# Substitutions in a nanobody modelled against a bacterial ribbon-helix-helix domain-containing protein

Target, a bacterial ribbon-helix-helix domain-containing protein: MVATARLGAERPDKPKVSRGAPARSAIEDATRPLDRMFALCPTDPSQEYKPLRRSIRLHGHSTTLRLEKAFWTVLEELAAKQGSTLAALITRIHDHCVGTDQKNLASCLRVVCLQYIETCR

Starting nanobody, numbered sequentially along the chain: DVQLVESGGGLVNPGGSLRLSCAASGRPISSLTMGWFRQAPGKEREFVVAIDWDGNTLDAVSLEGRFTISRDNAKNTVYLQINSLRPEDTAVYYCASTPSNSFTVILNGGPGTYWGQGTLVTVSS

Modelled complex:
Amino acid sequence: MVATARLGAERPDKPKVSRGAPARSAIEDATRPLDRMFALCPTDPSQEYKPLRRSIRLHGHSTTLRLEKAFWTVLEELAAKQGSTLAALITRIHDHCVGTDQKNLASCLRVVCLQYIETCR
Amino acid sequence: DVQLVESGGGLVNPGGSLRLSCAASGRPISSLTMGWFRQAPGKEREFVVAIDWDGNTLDAVSLEGRFTISRDNAKNTVYLQINSLRPEDTAVYYCASTPSNSFTVILNGGPGTYWGQGTLVTVSS
Repeated sequence: MVATARLGAERPDKPKVSRGAPARSAIEDATRPLDRMFALCPTDPSQEYKPLRRSIRLHGHSTTLRLEKAFWTVLEELAAKQGSTLAALITRIHDHCVGTDQKNLASCLRVVCLQYIETCR
Repeated sequence: DVQLVESGGGLVNPGGSLRLSCAASGRPISSLTMGWFRQAPGKEREFVVAIDWDGNTLDAVSLEGRFTISRDNAKNTVYLQINSLRPEDTAVYYCASTPSNSFTVILNGGPGTYWGQGTLVTVSS
């Protein structure tokens, strides 16, 4: 499951153990998108929201990017589908964003991940 | 197959430094993605740092840059430099490897991931 920026809020883990038979309230909660996502996600999501810093080469220069694990996973998946390295993919996204007064490559990358999930996955 | 042997753990004072080693055999580390993980008592194993085939690194930002991975291809060994040690750094530290040039693969584990036996670091409180 791919995390989105809207899922960055802190929350308690949902218990693994339900009342006897599957509870009606758990099923009703799972029909709403956020409730369903929390029911399907790992019980301790705190590690999934922590950023990972990765060194990357852009146009021959070493730089670092900080993205949460889920975004790194999606970017690697997209790079594989493009038949390119992750560095080449990120460089292409960077160049696409530069002409629009974008100051934050990480933000561009997160948006691309969402667009990919919605339209091309 | 790959074997990994960690060493260098021990008892250290807060604020100190320690360097852990992971000697690999069976495959050159230049063709492995190598990583360090740790597991504190009663907690899930967590990612610390990794280095890919090309020398690019990945690290957990929450650890505030106190953990640095490096490698020596001639000795087929990776290192973990731990600085500004804190009591919460007390854990068993594990070296891991995967033949994939992918940080995502080593983060997820699974088939083809090799682990050392671990080395204990204890930071006095």

Every structure and binding outcome described here is computed rather than measured.

## 1. T57I and L107F

This mutant underperforms the starting design in silico by a wide margin. Originally, Thr57 in the binder's CDR2 hydrogen-bonds to Ser55 on the target's strand, partly backbone to backbone, while Leu107 in CDR3 rests against the target's Lys69. The mutant cannot be placed reliably, so its contacts are unknown. Losing a hydroxyl or adding an aromatic ring could each be responsible. The starting sequence remains the working design.

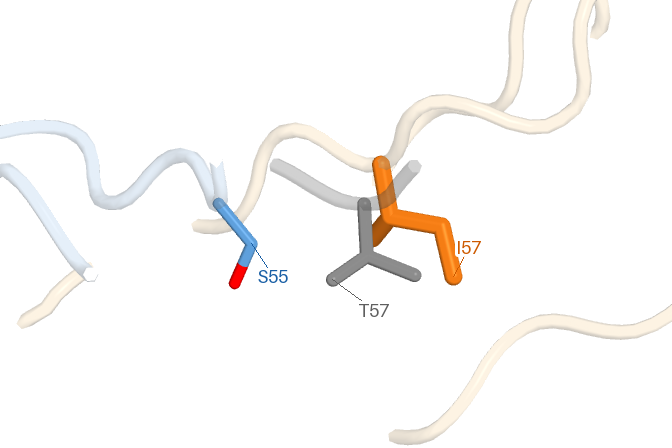
T57I beside target Ser55, with the old side chain in gray, the new one in orange and target residues in blue. The close-ups each come from a single predicted structure, whose polar contacts are dashed; only those that persist from model to model count as bonds in the text.

## 2. T57N and D59N

The pair is predicted to be strongly deleterious and is dropped. Like Thr57, the binder's Asp59 pairs with the backbone of the target strand, in this case at Arg53, with which it also forms a salt bridge. Asparagine removes that negative charge and, at position 57, replaces a β-branched residue suited to strand geometry. With no dependable model of the complex, neither explanation can be singled out.

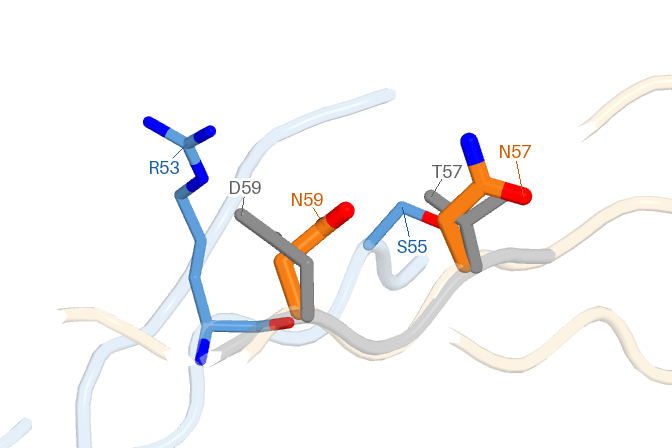
T57N and D59N laid onto the earlier design's pose, with target Arg53 and Ser55.

## 3. T104L

T104L outperforms the working design in silico. Thr104 in CDR3 touches the target's Thr73 and hydrogen-bonds to Glu76. Leucine gives up that bond but lies across more of the helix, contacting Lys69, Trp72, Thr73 and Glu76. The broader packing plausibly outweighs both the lost bond and a new approach of like charges between binder Glu44 and target Asp44. Leu104 is carried forward.

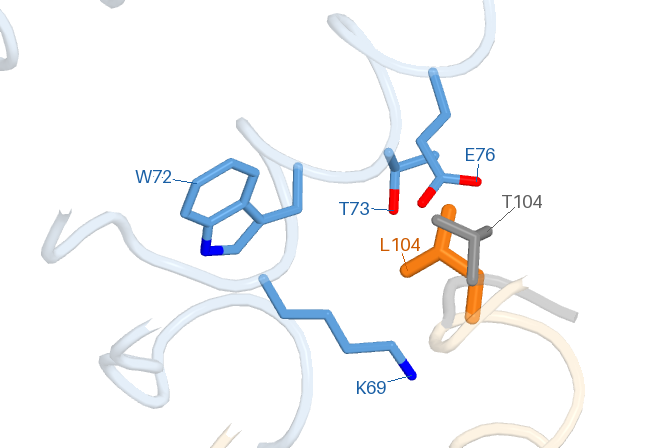
T104L with target Lys69, Trp72, Thr73 and Glu76.

## 4. N56S

Serine at position 56 is predicted to be deleterious, so asparagine stays. This CDR2 residue only grazes the target's Ser55, both before and after the substitution. The contacts do not explain the decline.

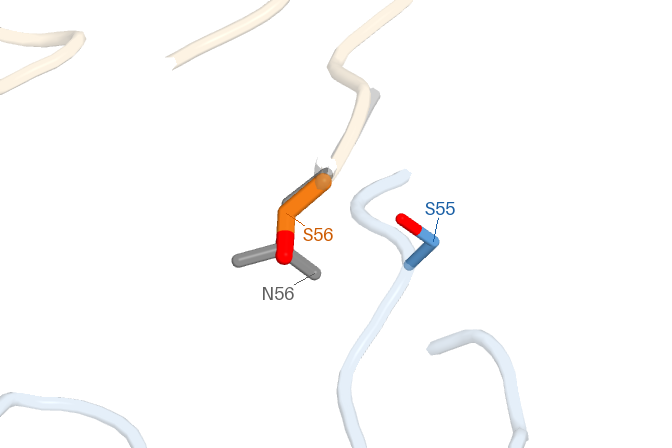
N56S near target Ser55.

## 5. L58K

With L58K, the binder underperforms severely in silico, and the working design is unchanged. Leu58 in CDR2 sits against the target's Leu52 and Arg54. Lysine would put a positive charge beside an arginine-rich strand and weaken a nonpolar contact. That is a likely cause, although the mutant yields no trustworthy pose in which to check it.

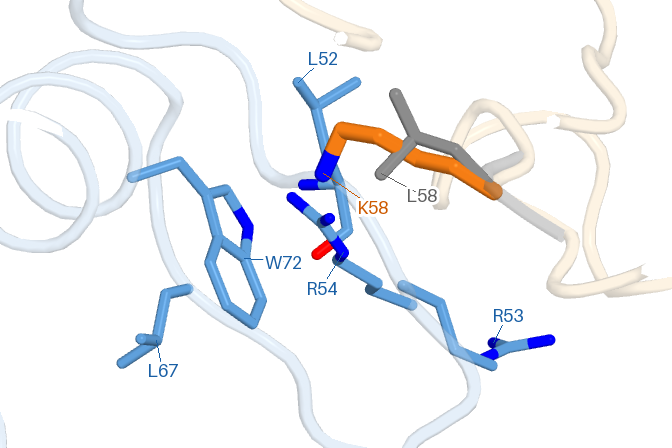
L58K laid onto the earlier design's pose, with target Leu52, Arg53, Arg54, Leu67 and Trp72.

## 6. D59V and L104V

Together these substitutions are predicted to be neutral, and neither is adopted. The binder's Val59 keeps the backbone hydrogen bond to the target's Arg53 but cannot form the salt bridge. Val104 still meets Trp72, Thr73 and Glu76 on the target helix, but falls short of Lys69.

New salt bridges may compensate: binder Glu46 pairs with target Lys50, and binder Glu64 with target Arg53 and Arg66. The charge at position 59 therefore appears dispensable in this setting.

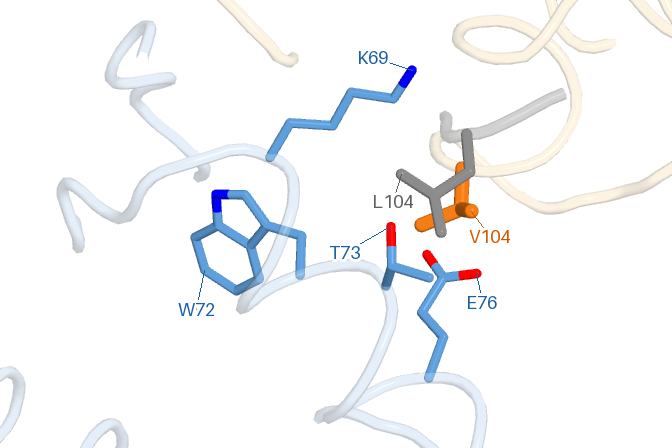
L104V with target Lys69, Trp72, Thr73 and Glu76.

## 7. D52N and L107Q

A strongly deleterious effect is predicted for this combination, which is set aside. Asp52 in the binder's CDR2 has no persistent contact with the target, whereas Leu107 leans on the target's Lys69. A polar amide may suit the aliphatic stem of that lysine less well than leucine does. However, the mutant's placement is too uncertain to show this, and D52N could also contribute.

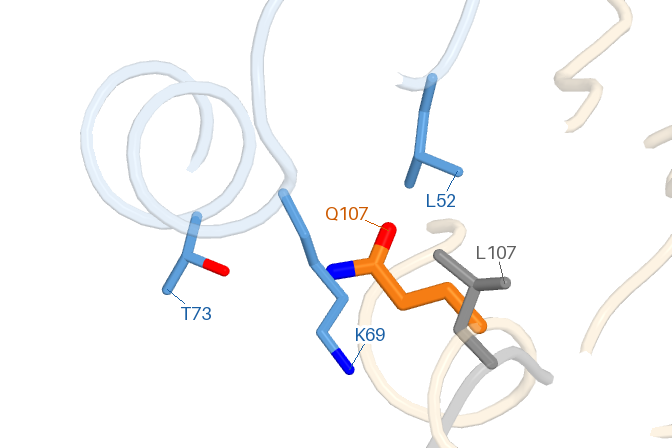
L107Q with target Leu52, Lys69 and Thr73.

## 8. D52N and N56D

In silico, this mutant outperforms the working design. The binder's position 56, previously just brushing the target's Ser55, now forms a salt bridge with Arg54. Asn52 makes light contact with the same arginine, where Asp52 had no stable partner.

In effect, a negative charge moves along CDR2 to a place where it can reach the basic strand. This is a plausible source of the gain, though the substitutions are not tested separately. The result also casts suspicion on L107Q in the preceding mutant. Asn52 and Asp56 join Leu104 in the working design.

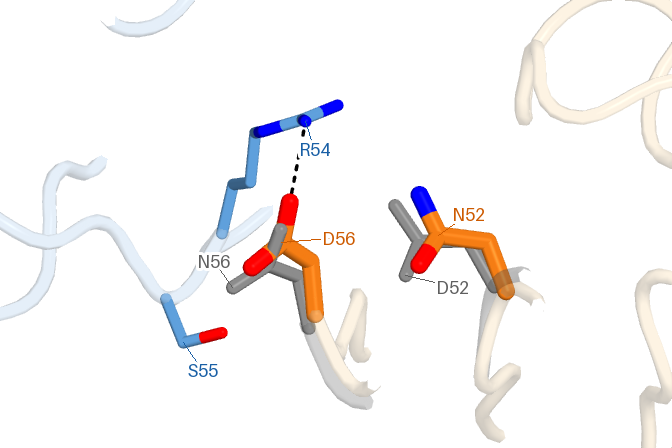
N56D and D52N with target Arg54 and Ser55.

## 9. G109Q

G109Q is predicted to be neutral. Neither glycine nor glutamine at this CDR3 position makes lasting contact with the target, consistent with a site outside the interface. Gly109 is retained.

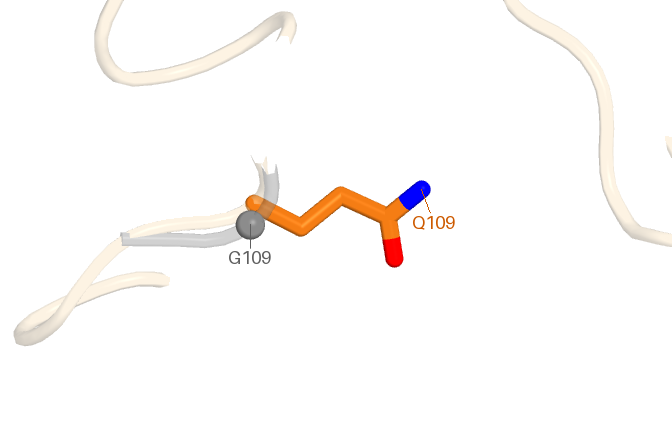
G109Q, with no target residue close enough to be drawn.

## 10. L58Y and L107Y

The double tyrosine mutant greatly underperforms in silico and is not kept. The binder's Tyr58 stays against the target's Arg54 and adds a hydrogen bond to it, but loses the contact Leu58 had with Leu52. Tyr107 keeps Lys69, reaches Leu52 and hydrogen-bonds to Gln47, all on the target. Meanwhile, the binder's Phe103 trades Arg54 for Leu52.

The larger rings seem to rearrange the packing around the target's Leu52, at a cost the new hydrogen bonds do not repay. The share of each tyrosine is unresolved.

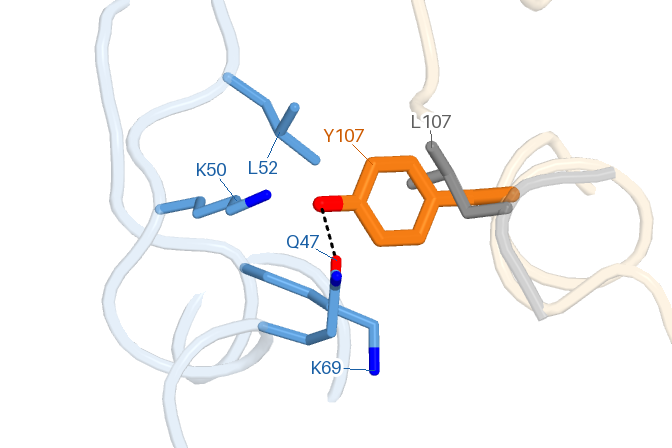
L107Y with target Gln47, Lys50, Leu52 and Lys69.

## 11. L104S

On its own, L104S is predicted to be strongly deleterious. In the working design, Leu104 covers Lys69, Thr73 and Glu76 on the target helix, while the serine mutant settles into no reliable binding mode. Serine probably offers too little surface to replace leucine when the rest of the loop is unchanged. Leu104 stays.

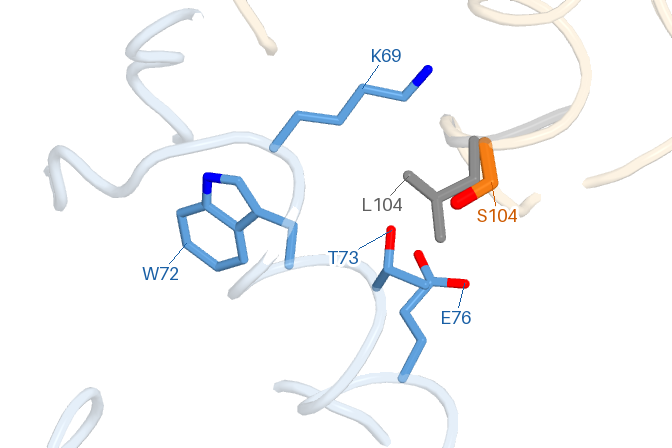
L104S laid onto the earlier design's pose, with target Lys69, Trp72, Thr73 and Glu76.

## 12. S102F

The S102F mutant underperforms markedly in silico, leaving the working design as it is. Ser102 in CDR3 hydrogen-bonds to the target's Glu76. Phenylalanine instead lies against Glu76, Ala79 and Ala80. Binder residues Phe103 and Leu104 gain backbone hydrogen bonds to Glu76, but Leu104 no longer packs against it.

The new contacts look favorable and do not readily account for so large a decline. One possibility is that the loop cannot seat both the ring and Leu104 well.

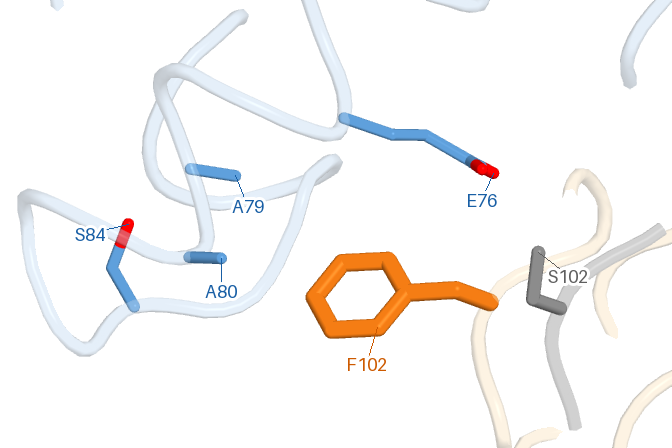
S102F with target Glu76, Ala79, Ala80 and Ser84.

## 13. L58G and L107N

These substitutions are predicted to be highly deleterious and are discarded. Without a side chain, the binder's Gly58 loses the packing against the target's Leu52 and Arg54, and only skims Arg53 and Arg54. Asn107 exchanges packing against the target's Lys69 for a hydrogen bond to it. The salt bridge from binder Asp56 to target Arg54 also disappears. The loss of nonpolar contact and charge pairing probably explains the result, though it cannot be assigned to one substitution.

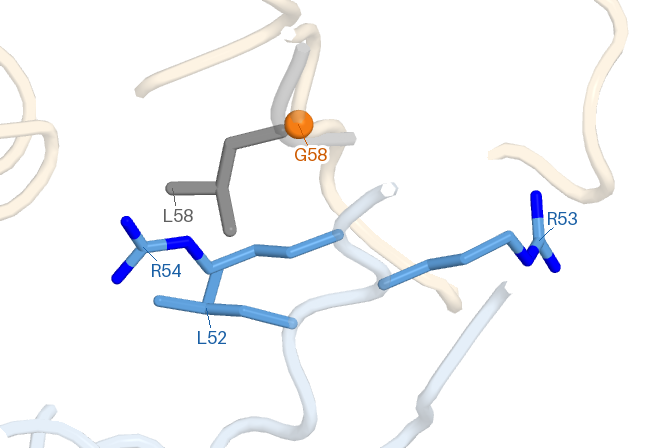
L58G with target Leu52, Arg53 and Arg54.

## 14. S102M

Methionine at position 102 underperforms serine in silico by a large margin, and Ser102 is kept. The hydrogen bond to the target's Glu76 is lost, and the methionine makes only glancing contact with that residue. The binder apparently surrenders a polar interaction and gets almost no packing in return.

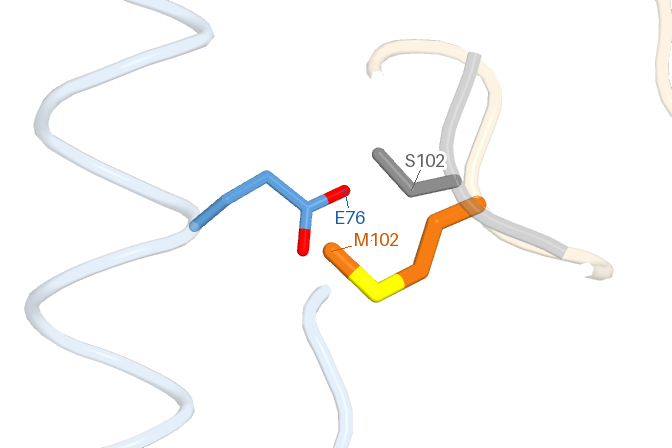
S102M near target Glu76.

## 15. L104S and L107I

The prediction for this pair is strongly deleterious, so both leucines stay. In the working design, Leu104 contacts the target's Lys69, Thr73 and Glu76, and Leu107 also meets Lys69. No convincing complex emerges for the mutant. Because L104S alone behaves similarly, the result shows only that isoleucine at position 107 does not rescue it.

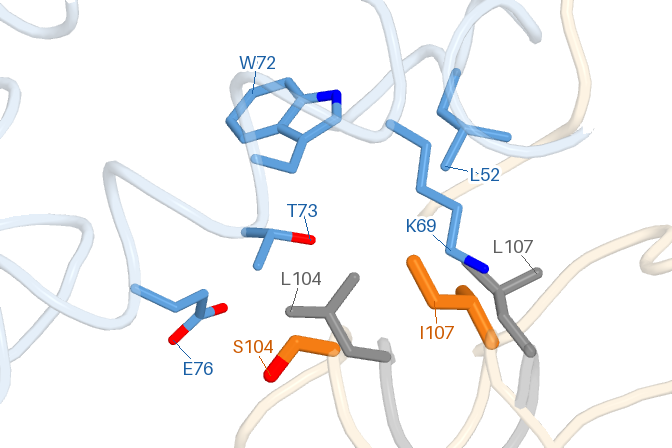
L104S and L107I with target Leu52, Lys69, Trp72, Thr73 and Glu76.

## 16. S102F and L104S

This mutant outperforms the working design in silico, although each substitution alone is predicted to be strongly deleterious. The binder's Phe102 gives up the serine's hydrogen bond and rests on the target's Glu76 and Ala80. Ser104 loses Lys69 but keeps Thr73, and hydrogen-bonds to Glu76 through both side chain and backbone. The backbone of binder Phe103 also bonds to Glu76.

The pose shifts as well. Binder Leu58 reaches target Trp72, and binder Glu46 meets target Gln47. The hydrogen bonds from binder Thr57 to target Ser55, and from binder Asn108 to target Lys69, are lost.

Positions 102 and 104 appear to swap roles. The large hydrophobic side chain moves to 102, while a small hydroxyl at 104 takes over the bond to Glu76 and may leave the loop room to settle. Both substitutions are carried forward.

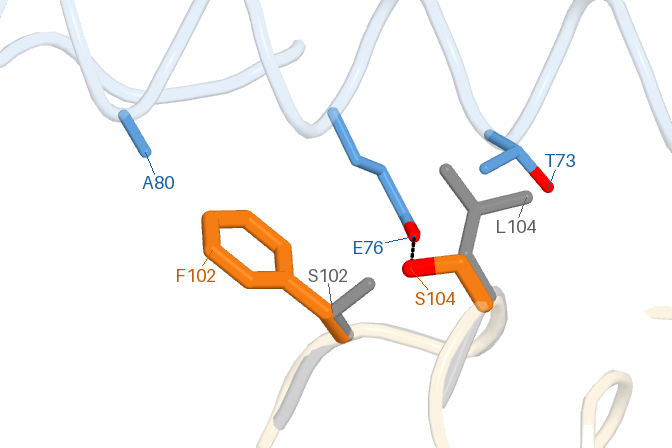
L104S and S102F with target Thr73, Glu76 and Ala80, showing the old binder laid onto the new pose.

## Final design and target preferences

The best design overall carries D52N, N56D, S102F and T104S relative to the start. It far outperforms the starting nanobody in silico, and its interface is predicted with confidence.

Final sequence: DVQLVESGGGLVNPGGSLRLSCAASGRPISSLTMGWFRQAPGKEREFVVAINWDGDTLDAVSLEGRFTISRDNAKNTVYLQINSLRPEDTAVYYCASTPSNFFSVILNGGPGTYWGQGTLVTVSS

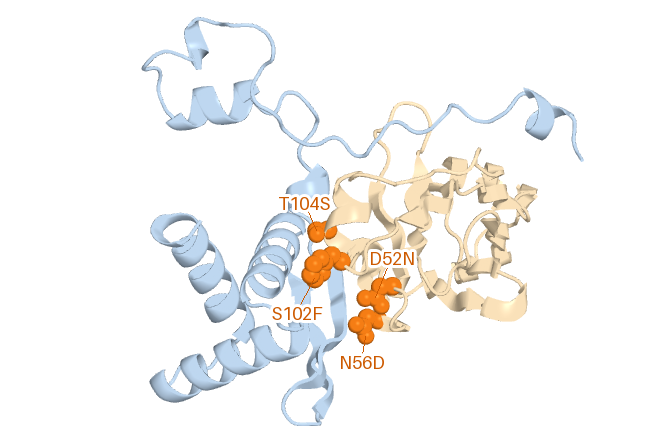
The whole final complex, with the target in pale blue, the binder in pale orange and side chains that differ from the start as orange spheres.

Along the target's basic strand, the predictions favor backbone pairing supported by acidic and nonpolar side chains. The binder's Asp59 and framework Val61 bond to the backbones of target Arg53 and Pro51, respectively. Asp56, introduced with Asn52, forms a salt bridge with target Arg54, and Asp59 forms one with Arg53, although other acidic residues may be able to stand in for the latter. The binder's Phe47, Leu58 and Leu107 gather around target Leu52, and Phe103 lies against Arg54.

On the target helix, the predictions favor one large hydrophobic residue and one serine across binder positions 102 and 104. The best arrangement found places Phe102 over Glu76 and Ala80, with Ser104 hydrogen-bonding to Glu76. Binder Asn108 adds a hydrogen bond to target Thr73.

The models argue against having serine at both 102 and 104, or bulky side chains at both, and against lysine at 58 or serine at 56. They also favor keeping Leu58 and Leu107, since every mutant that replaces either does much worse, though position 107 is never changed alone. Above all, they favor choosing residues 102 and 104 together.